The target is the HicA protein from Desulfolutivibrio sp.

Target sequence: MNRKHTRTLGEIFTKPTRASIRFDDAVGLFSALGGTVTQRAGSRVAFILAGKVLVLHRPHPSPVMDKGAVEDMRVFLSLCGINP

Starting nanobody, numbered sequentially along the chain: QVQLVESGGGSVQAGGSLRLSCAASGKDFSRFTIGWFRQAPGKEREGVAALSLRSGSTYYADSVKGRFTVSLDNAKNTVYLQMNSLKPEDTALYYCAALLITDPDDIDEEFASYWGQGTQVTVSA

Modelled complex:
């Protein structure tokens, strides 16, 4: 976990929910947490951590996650025991 | 954490009906998709039907379309699988699972984060 990963984690847990978090920064965070990120059919991306799975669509053309995706990721990280 | 408990399995004759229940508890349950899966002896587990608790979107495998219906009772946090016009090939152990996915236009067991224990459905000719 580096300074960028810690910032991304904090941003995911910030309320009100932000719509400025880059998808690839979330991918980097997951890798640093020891998780696996895999590409699936279409724009689907599976995030696997602590035996749990989150499936999101990679945003396009924007590089940032929408608010719903951030909220899903916040719930997912909490279920995996990850907190800021 | 999320916990899922199936019930309602049993034996029926072909052409009969059963309703399975998946009672859910836990934090943030309303953000999940509840998927029904089944596994017949000697076969891989397959997705049968799903309901997004966030959006109300549904998915049905081709083999059950028109015969099976998923629904939600919000007051009881329970998802139902109504199974009509049952056939012997519907005989299987039925599981509910919780998936954190927005659109259940196809469900894969690899996307399930939580599983129930399963309930047996047996359909005799």

All structures and binding effects here come from computational prediction, so none should be taken as an experimental result.

The first variant carries Thr102Ser in CDR3, and predicted affinity increases. Threonine only grazes target Val55 and Asp72, and serine, one methyl group smaller, is just as loosely placed beside Val55 and His57. The binder's Asp103 also loses a backbone hydrogen bond to target Arg44, so the contacts don't explain the gain. This variant becomes the template for further mutations.

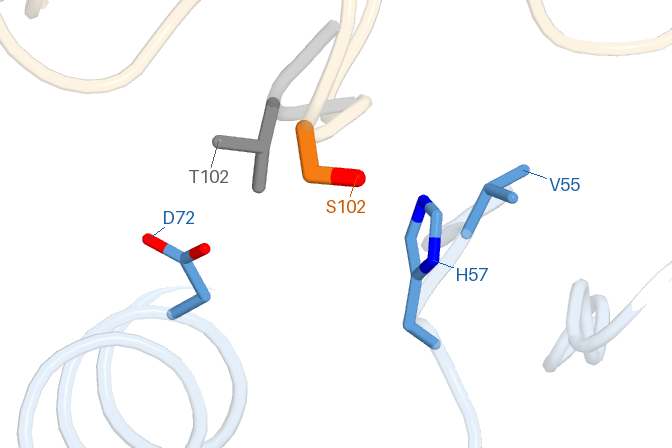
Thr102Ser near target Val55, His57 and Asp72, with the old side chain in gray, the new one in orange and target residues in blue. Only one of the repeated predictions is pictured each time, with dashes for its possible hydrogen bonds; the description keeps to bonds found in a majority of the models.

With Leu100Gln, also in CDR3, predicted affinity decreases. Both side chains lie against target Leu54 and Phe76, and both residues make a backbone-to-backbone hydrogen bond with target Val55. Burying a polar amide among hydrophobic residues may cost something in this template, but the contacts show no difference. Leucine stays.

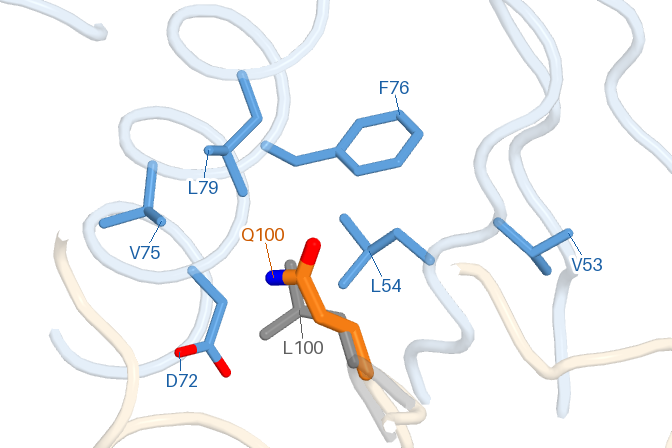
Leu100Gln with target Leu54, Val75, Phe76 and Leu79.

Combining Ile101Val and Ser113Asn in CDR3 increases predicted affinity. Valine keeps isoleucine's hydrophobic contact with target Val55. Asparagine, like serine, rests against target Lys52 and hydrogen bonds to the backbone of Val53, while the binder's Tyr114 loses its contact with Lys52. Nothing here accounts for the improvement or separates the two mutations, and both enter the template.

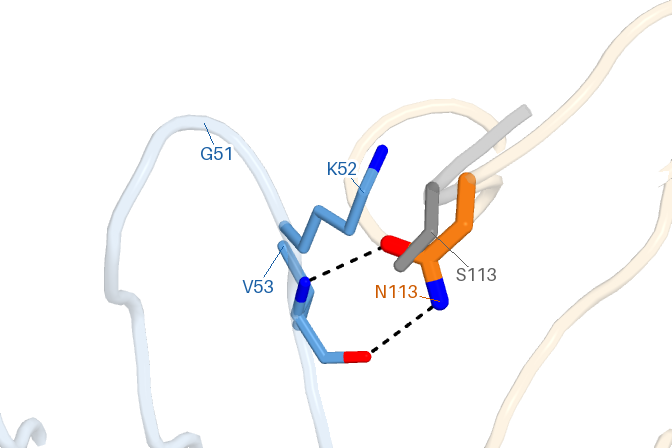
Ser113Asn beside target Gly51, Lys52 and Val53.

Next come Leu100Ala and Ser102Thr, which together decrease predicted affinity. Alanine keeps the backbone bond to target Val55 and the contact with Leu54, but no longer reaches Phe76. In the current template, Ser102 has its own backbone hydrogen bond with Val55, and threonine loses it. Either loss could matter, and added contacts from binder Asn113 and Tyr114 evidently don't compensate. The template is unchanged.

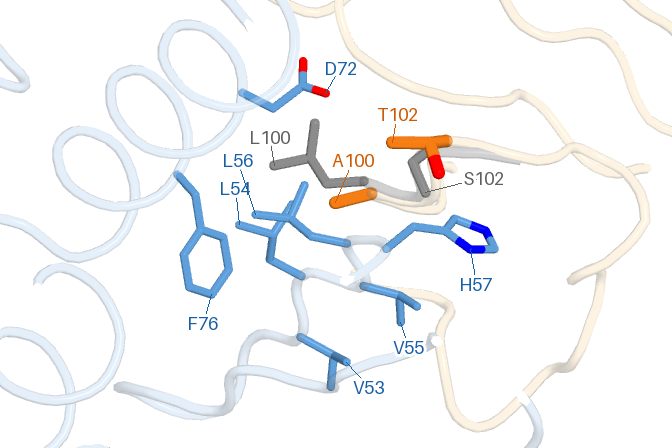
Leu100Ala and Ser102Thr with target Leu54, Val55, His57 and Phe76.

Asp103Glu leaves predicted affinity about the same. This CDR3 aspartate only brushes target Arg44 and His57, whereas the longer glutamate settles against His57. The charge is conserved and no salt bridge forms, which may be why the extra reach brings no clear benefit. Aspartate is retained.

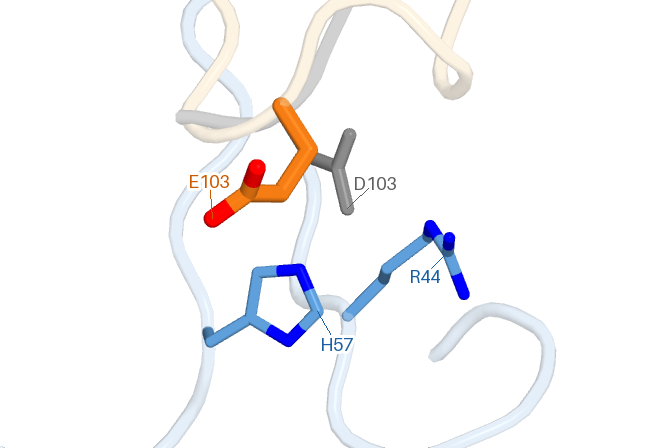
Asp103Glu near target Arg44 and His57.

Predicted affinity decreases for the variant with Leu100Ile and Asp103Gly. Isoleucine reproduces leucine's contacts with target Leu54, Phe76 and the Val55 backbone, while glycine gives up aspartate's already faint contact with Arg44 and His57. Branching close to the backbone might fit less well at 100, or glycine might loosen the loop, but this pair can't distinguish the two ideas. Neither mutation is kept.

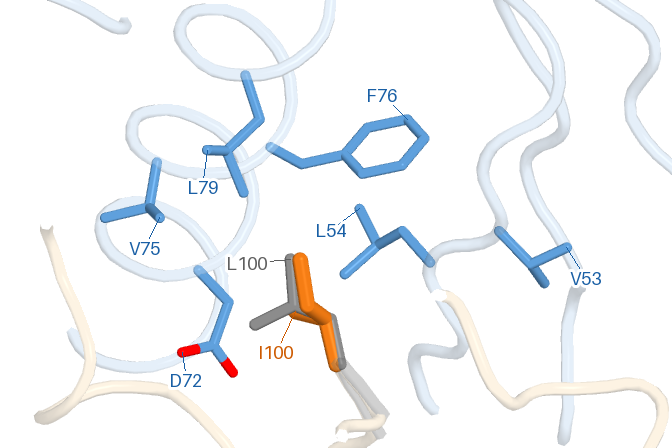
Leu100Ile with target Leu54, Val75, Phe76 and Leu79.

Reversing a CDR3 charge with Glu110Lys makes little difference to predicted affinity. Glu110 forms a salt bridge with target Arg40 in the starting design, but in this template it only skims Arg40 and Val53, and lysine skims Val53 alone. Elsewhere, binder Ser102 gains contact with target His57, and binder Asp105 pairs with Arg44. The charge at 110 seems to matter little, and the template keeps glutamate.

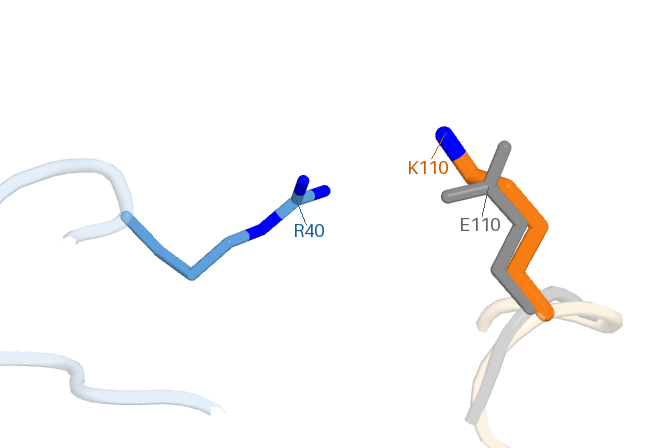
Glu110Lys near target Arg40.

Leu100Thr with Asp106Arg sharply decreases predicted affinity. The variant cannot be placed reliably on the target, so only the old contacts offer clues. Binder Asp106 lies against target Arg44 and forms a salt bridge with it, and an arginine there would probably be repelled. Threonine is also shorter and more polar than the leucine that reaches target Phe76. Either could be responsible, and both are discarded.

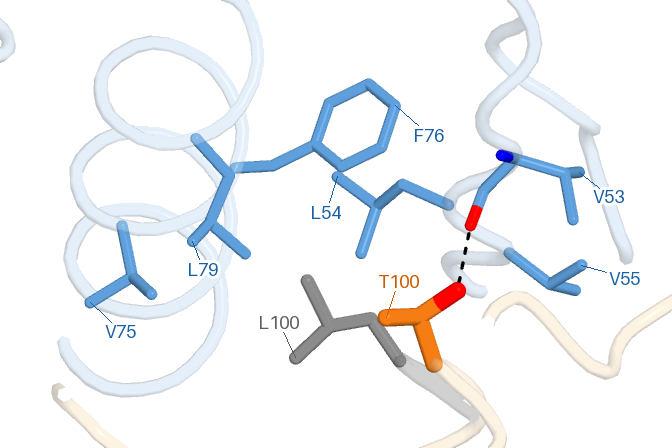
Leu100Thr with target Leu54, Val55 and Phe76.

Pairing Asp28Gly in CDR1 with Leu100Gln increases predicted affinity. Asp28 has no stable contact in the template, and glycine comes just within reach of target Val75. Glutamine again preserves leucine's contacts with Leu54, Phe76 and the Val55 backbone. New interactions appear elsewhere: binder Val2 meets target Leu79, binder Asp103 hydrogen bonds to His57, and binder Asn113 leans on Val53.

Leu100Gln alone was unfavorable earlier, so it is tempting to credit the glycine. However, the template has also acquired Val101 and Asn113 since then, and glutamine may simply suit that loop better. Both mutations are carried forward.

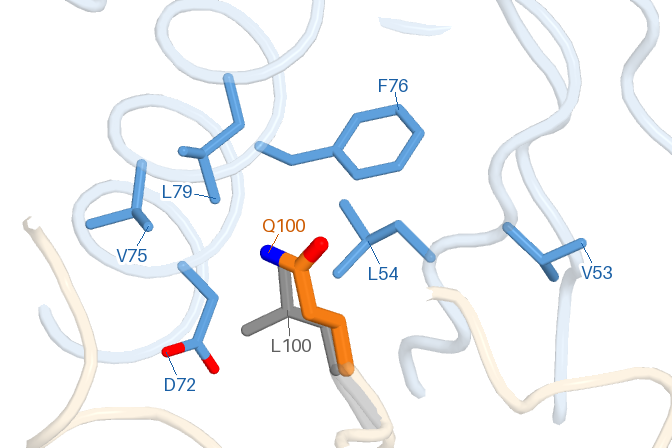
Leu100Gln with target Val53, Leu54, Phe76 and Leu79.

The conservative CDR1 mutation Arg31Lys decreases predicted affinity. Arginine forms salt bridges with target Glu71 and Asp72, hydrogen bonds to the Gly68 backbone, and lies along Glu71 and Val75. Lysine keeps only the Glu71 salt bridge. The binder also loses the contact of Gln100 with Phe76 and the bond from Asp103 to His57. Positive charge alone seems insufficient on this helix, probably because arginine's broad guanidinium group can engage several partners at once. Arg31 stays.

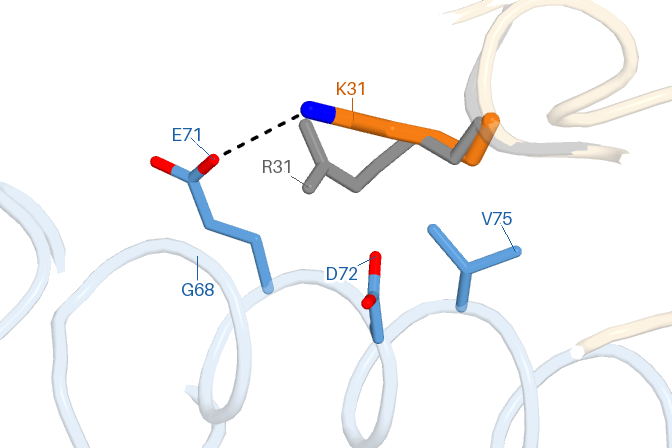
Arg31Lys with target Gly68, Glu71, Asp72 and Val75.

For Val101Trp plus Asn113Phe, predicted affinity decreases steeply, and no dependable binding arrangement emerges. In the template, valine sits against target Val55, and asparagine fits along Lys52 and Val53 while bonding to the Val53 backbone. Large aromatic rings could crowd the loop away from this strand, though the blame can't be assigned to either one. The template stands.

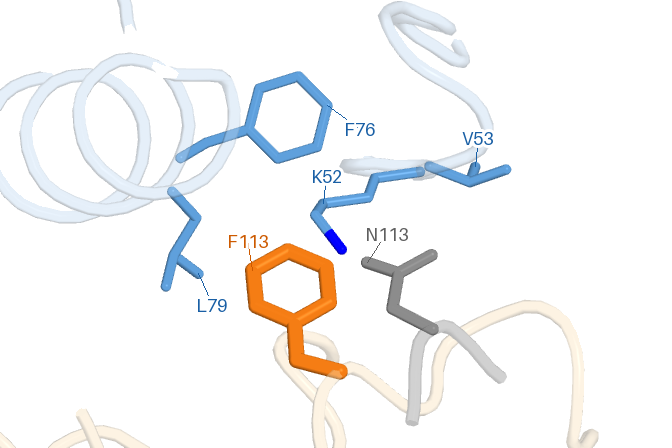
Asn113Phe with target Lys52, Val53, Phe76 and Leu79.

Asn113Gln and Tyr114Lys, adjacent in CDR3, bring a large decrease in predicted affinity. Glutamine keeps the Lys52 contact and the bond to the target's Val53 backbone, but no longer nestles against Val53. Replacing tyrosine removes its contact with target Lys52 and puts a like charge nearby, which may be unfavorable. Binder Val2 also leaves Leu79, and new contacts from binder Ser102 and Asp103 don't rescue the variant. It is dropped.

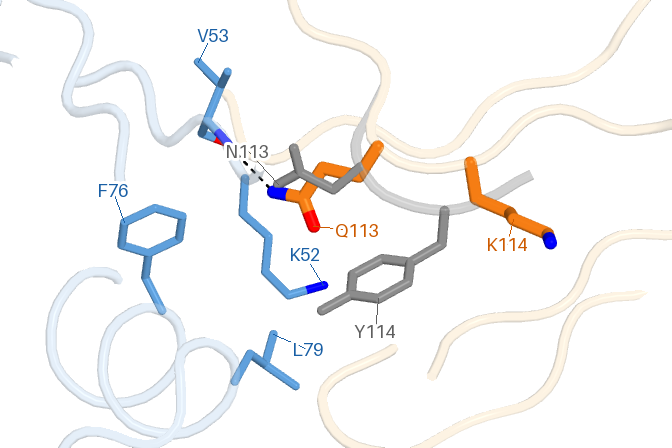
Asn113Gln and Tyr114Lys with target Lys52, Val53, Phe76 and Leu79.

When Gln100Met is combined with Asn113Tyr, predicted affinity decreases greatly. Both new residues keep the old contacts and add more: methionine reaches target Asp72 and Val75, and tyrosine reaches Phe76 and Leu79. Yet the binder loses the Val2 contact with Leu79, the Asp103 bond to His57, and a Glu110 salt bridge with Arg40 seen in this template. The added bulk may shift the whole nanobody, so touching more of the target locally need not help. Neither mutation is adopted.

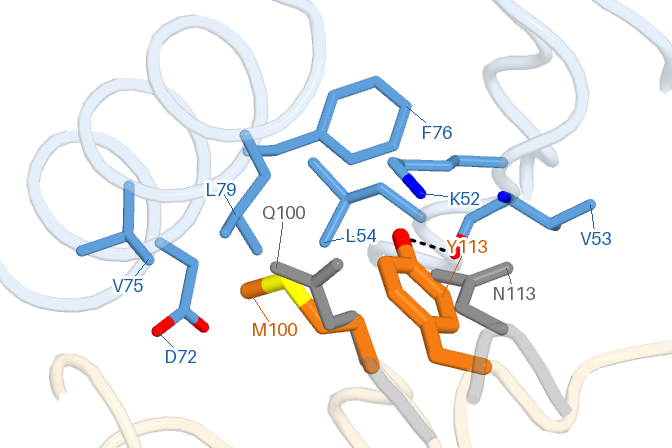
Gln100Met and Asn113Tyr with target Lys52, Leu54, Val75, Phe76 and Leu79.

A variant spanning all three CDRs, Phe32Tyr, Arg54Leu and Tyr114Asn, strongly decreases predicted affinity. Its position on the target is too uncertain to read contacts from. In the template, binder Phe32 rests on target Leu79, binder Arg54 forms a salt bridge with Asp72, and binder Tyr114 lies against Lys52. Leucine cannot make that salt bridge, tyrosine adds a hydroxyl near a hydrophobic residue, and asparagine lacks a ring. Any of these could contribute, and the template is kept.

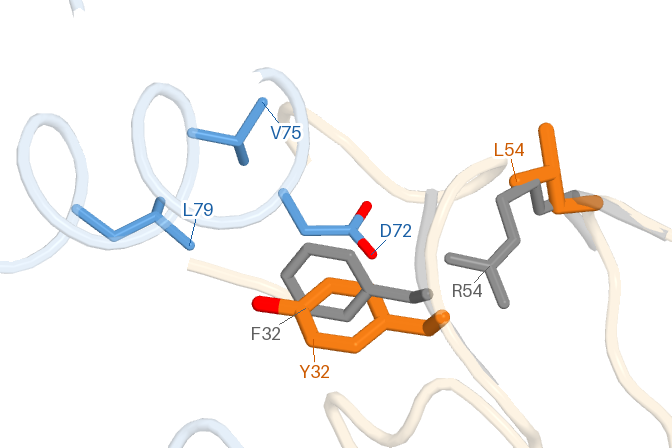
Phe32Tyr and Arg54Leu with target Asp72, Val75 and Leu79.

Predicted affinity increases with Phe29Leu in CDR1, Arg54Lys in CDR2 and Asp105Ser in CDR3. Lysine preserves the salt bridge to target Asp72, and positions 29 and 105 have no lasting target contact before or after. Binder Ser102 gains contact with His57, while binder Val2 and Arg31 lose their close fit against Leu79 and Glu71, respectively. The source of the gain is unclear, but lysine appears adequate at 54, unlike at 31. All three mutations join the template.

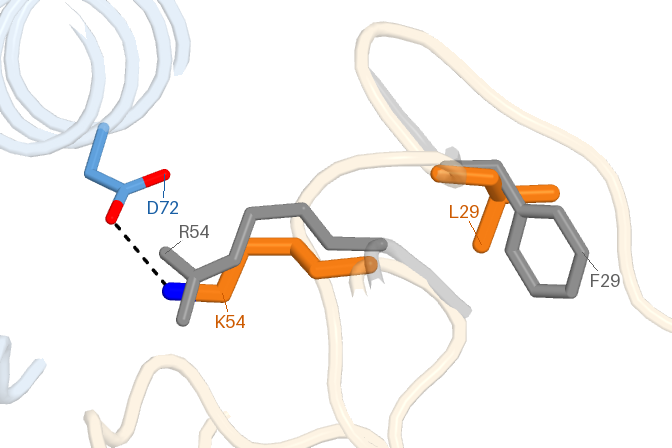
Arg54Lys and Phe29Leu, with target Asp72.

Gln100Asp together with Asp103Asn decreases predicted affinity by a wide margin. Aspartate holds on to target Leu54 and the Val55 backbone but falls short of Phe76, and it brings a negative charge to a hydrophobic patch near Asp72. Asparagine loses the hydrogen bond to His57, although binder Asp106 picks one up. In CDR1, Lys27 loses its bond to target Ser78, and Arg31 trades its Gly68 bond and Glu71 salt bridge for contacts with Val75 and the Asp72 backbone. The disturbance is widespread, and neither mutation is taken up.

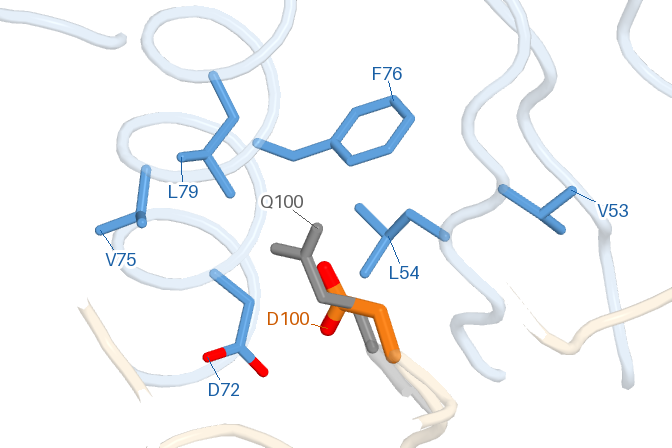
Gln100Asp with target Leu54, Asp72, Val75 and Phe76.

The best design overall carries Asp28Gly, Phe29Leu, Arg54Lys, Leu100Gln, Ile101Val, Thr102Ser, Asp105Ser and Ser113Asn. Its predicted affinity is far higher than the starting nanobody's, and its interface is modelled with confidence.

Its sequence: QVQLVESGGGSVQAGGSLRLSCAASGKGLSRFTIGWFRQAPGKEREGVAALSLKSGSTYYADSVKGRFTVSLDNAKNTVYLQMNSLKPEDTALYYCAALQVSDPSDIDEEFANYWGQGTQVTVSA

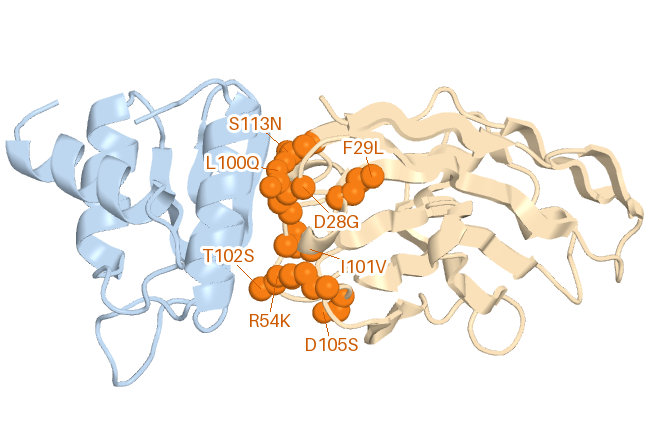
The final complex, with the target in pale blue, the binder in pale orange and side chains that differ from the start as orange spheres.

The predictions favor a binder whose CDR3 runs along the target's Lys52 to His57 strand, with backbone hydrogen bonds from positions 100 and 102 to Val55. Position 100 does best with a side chain that reaches both Leu54 and Phe76: leucine or, depending on context, glutamine. Compact Val101 and Ser102 sit alongside, with Asp103 bonding to His57 and Asp106 pairing with Arg44. Further along the loop, Phe111 covers target Arg40, Val53 and Val55, while Asn113 and Tyr114 meet Lys52.

On the target's helical face, the predictions favor positive charge opposite Glu71 and Asp72, specifically arginine at binder position 31 and either lysine or arginine at 54. Binder Lys27 and Phe32 complete the interface at Leu79, though neither they nor Phe111 are varied alone.

The things to avoid are short side chains at 100, bulk at 101 or 113, positive charge at 106 or 114, and loss of the positive charge at 54. These warnings all come from combined mutations, so they are less certain than the predicted preference for arginine at 31.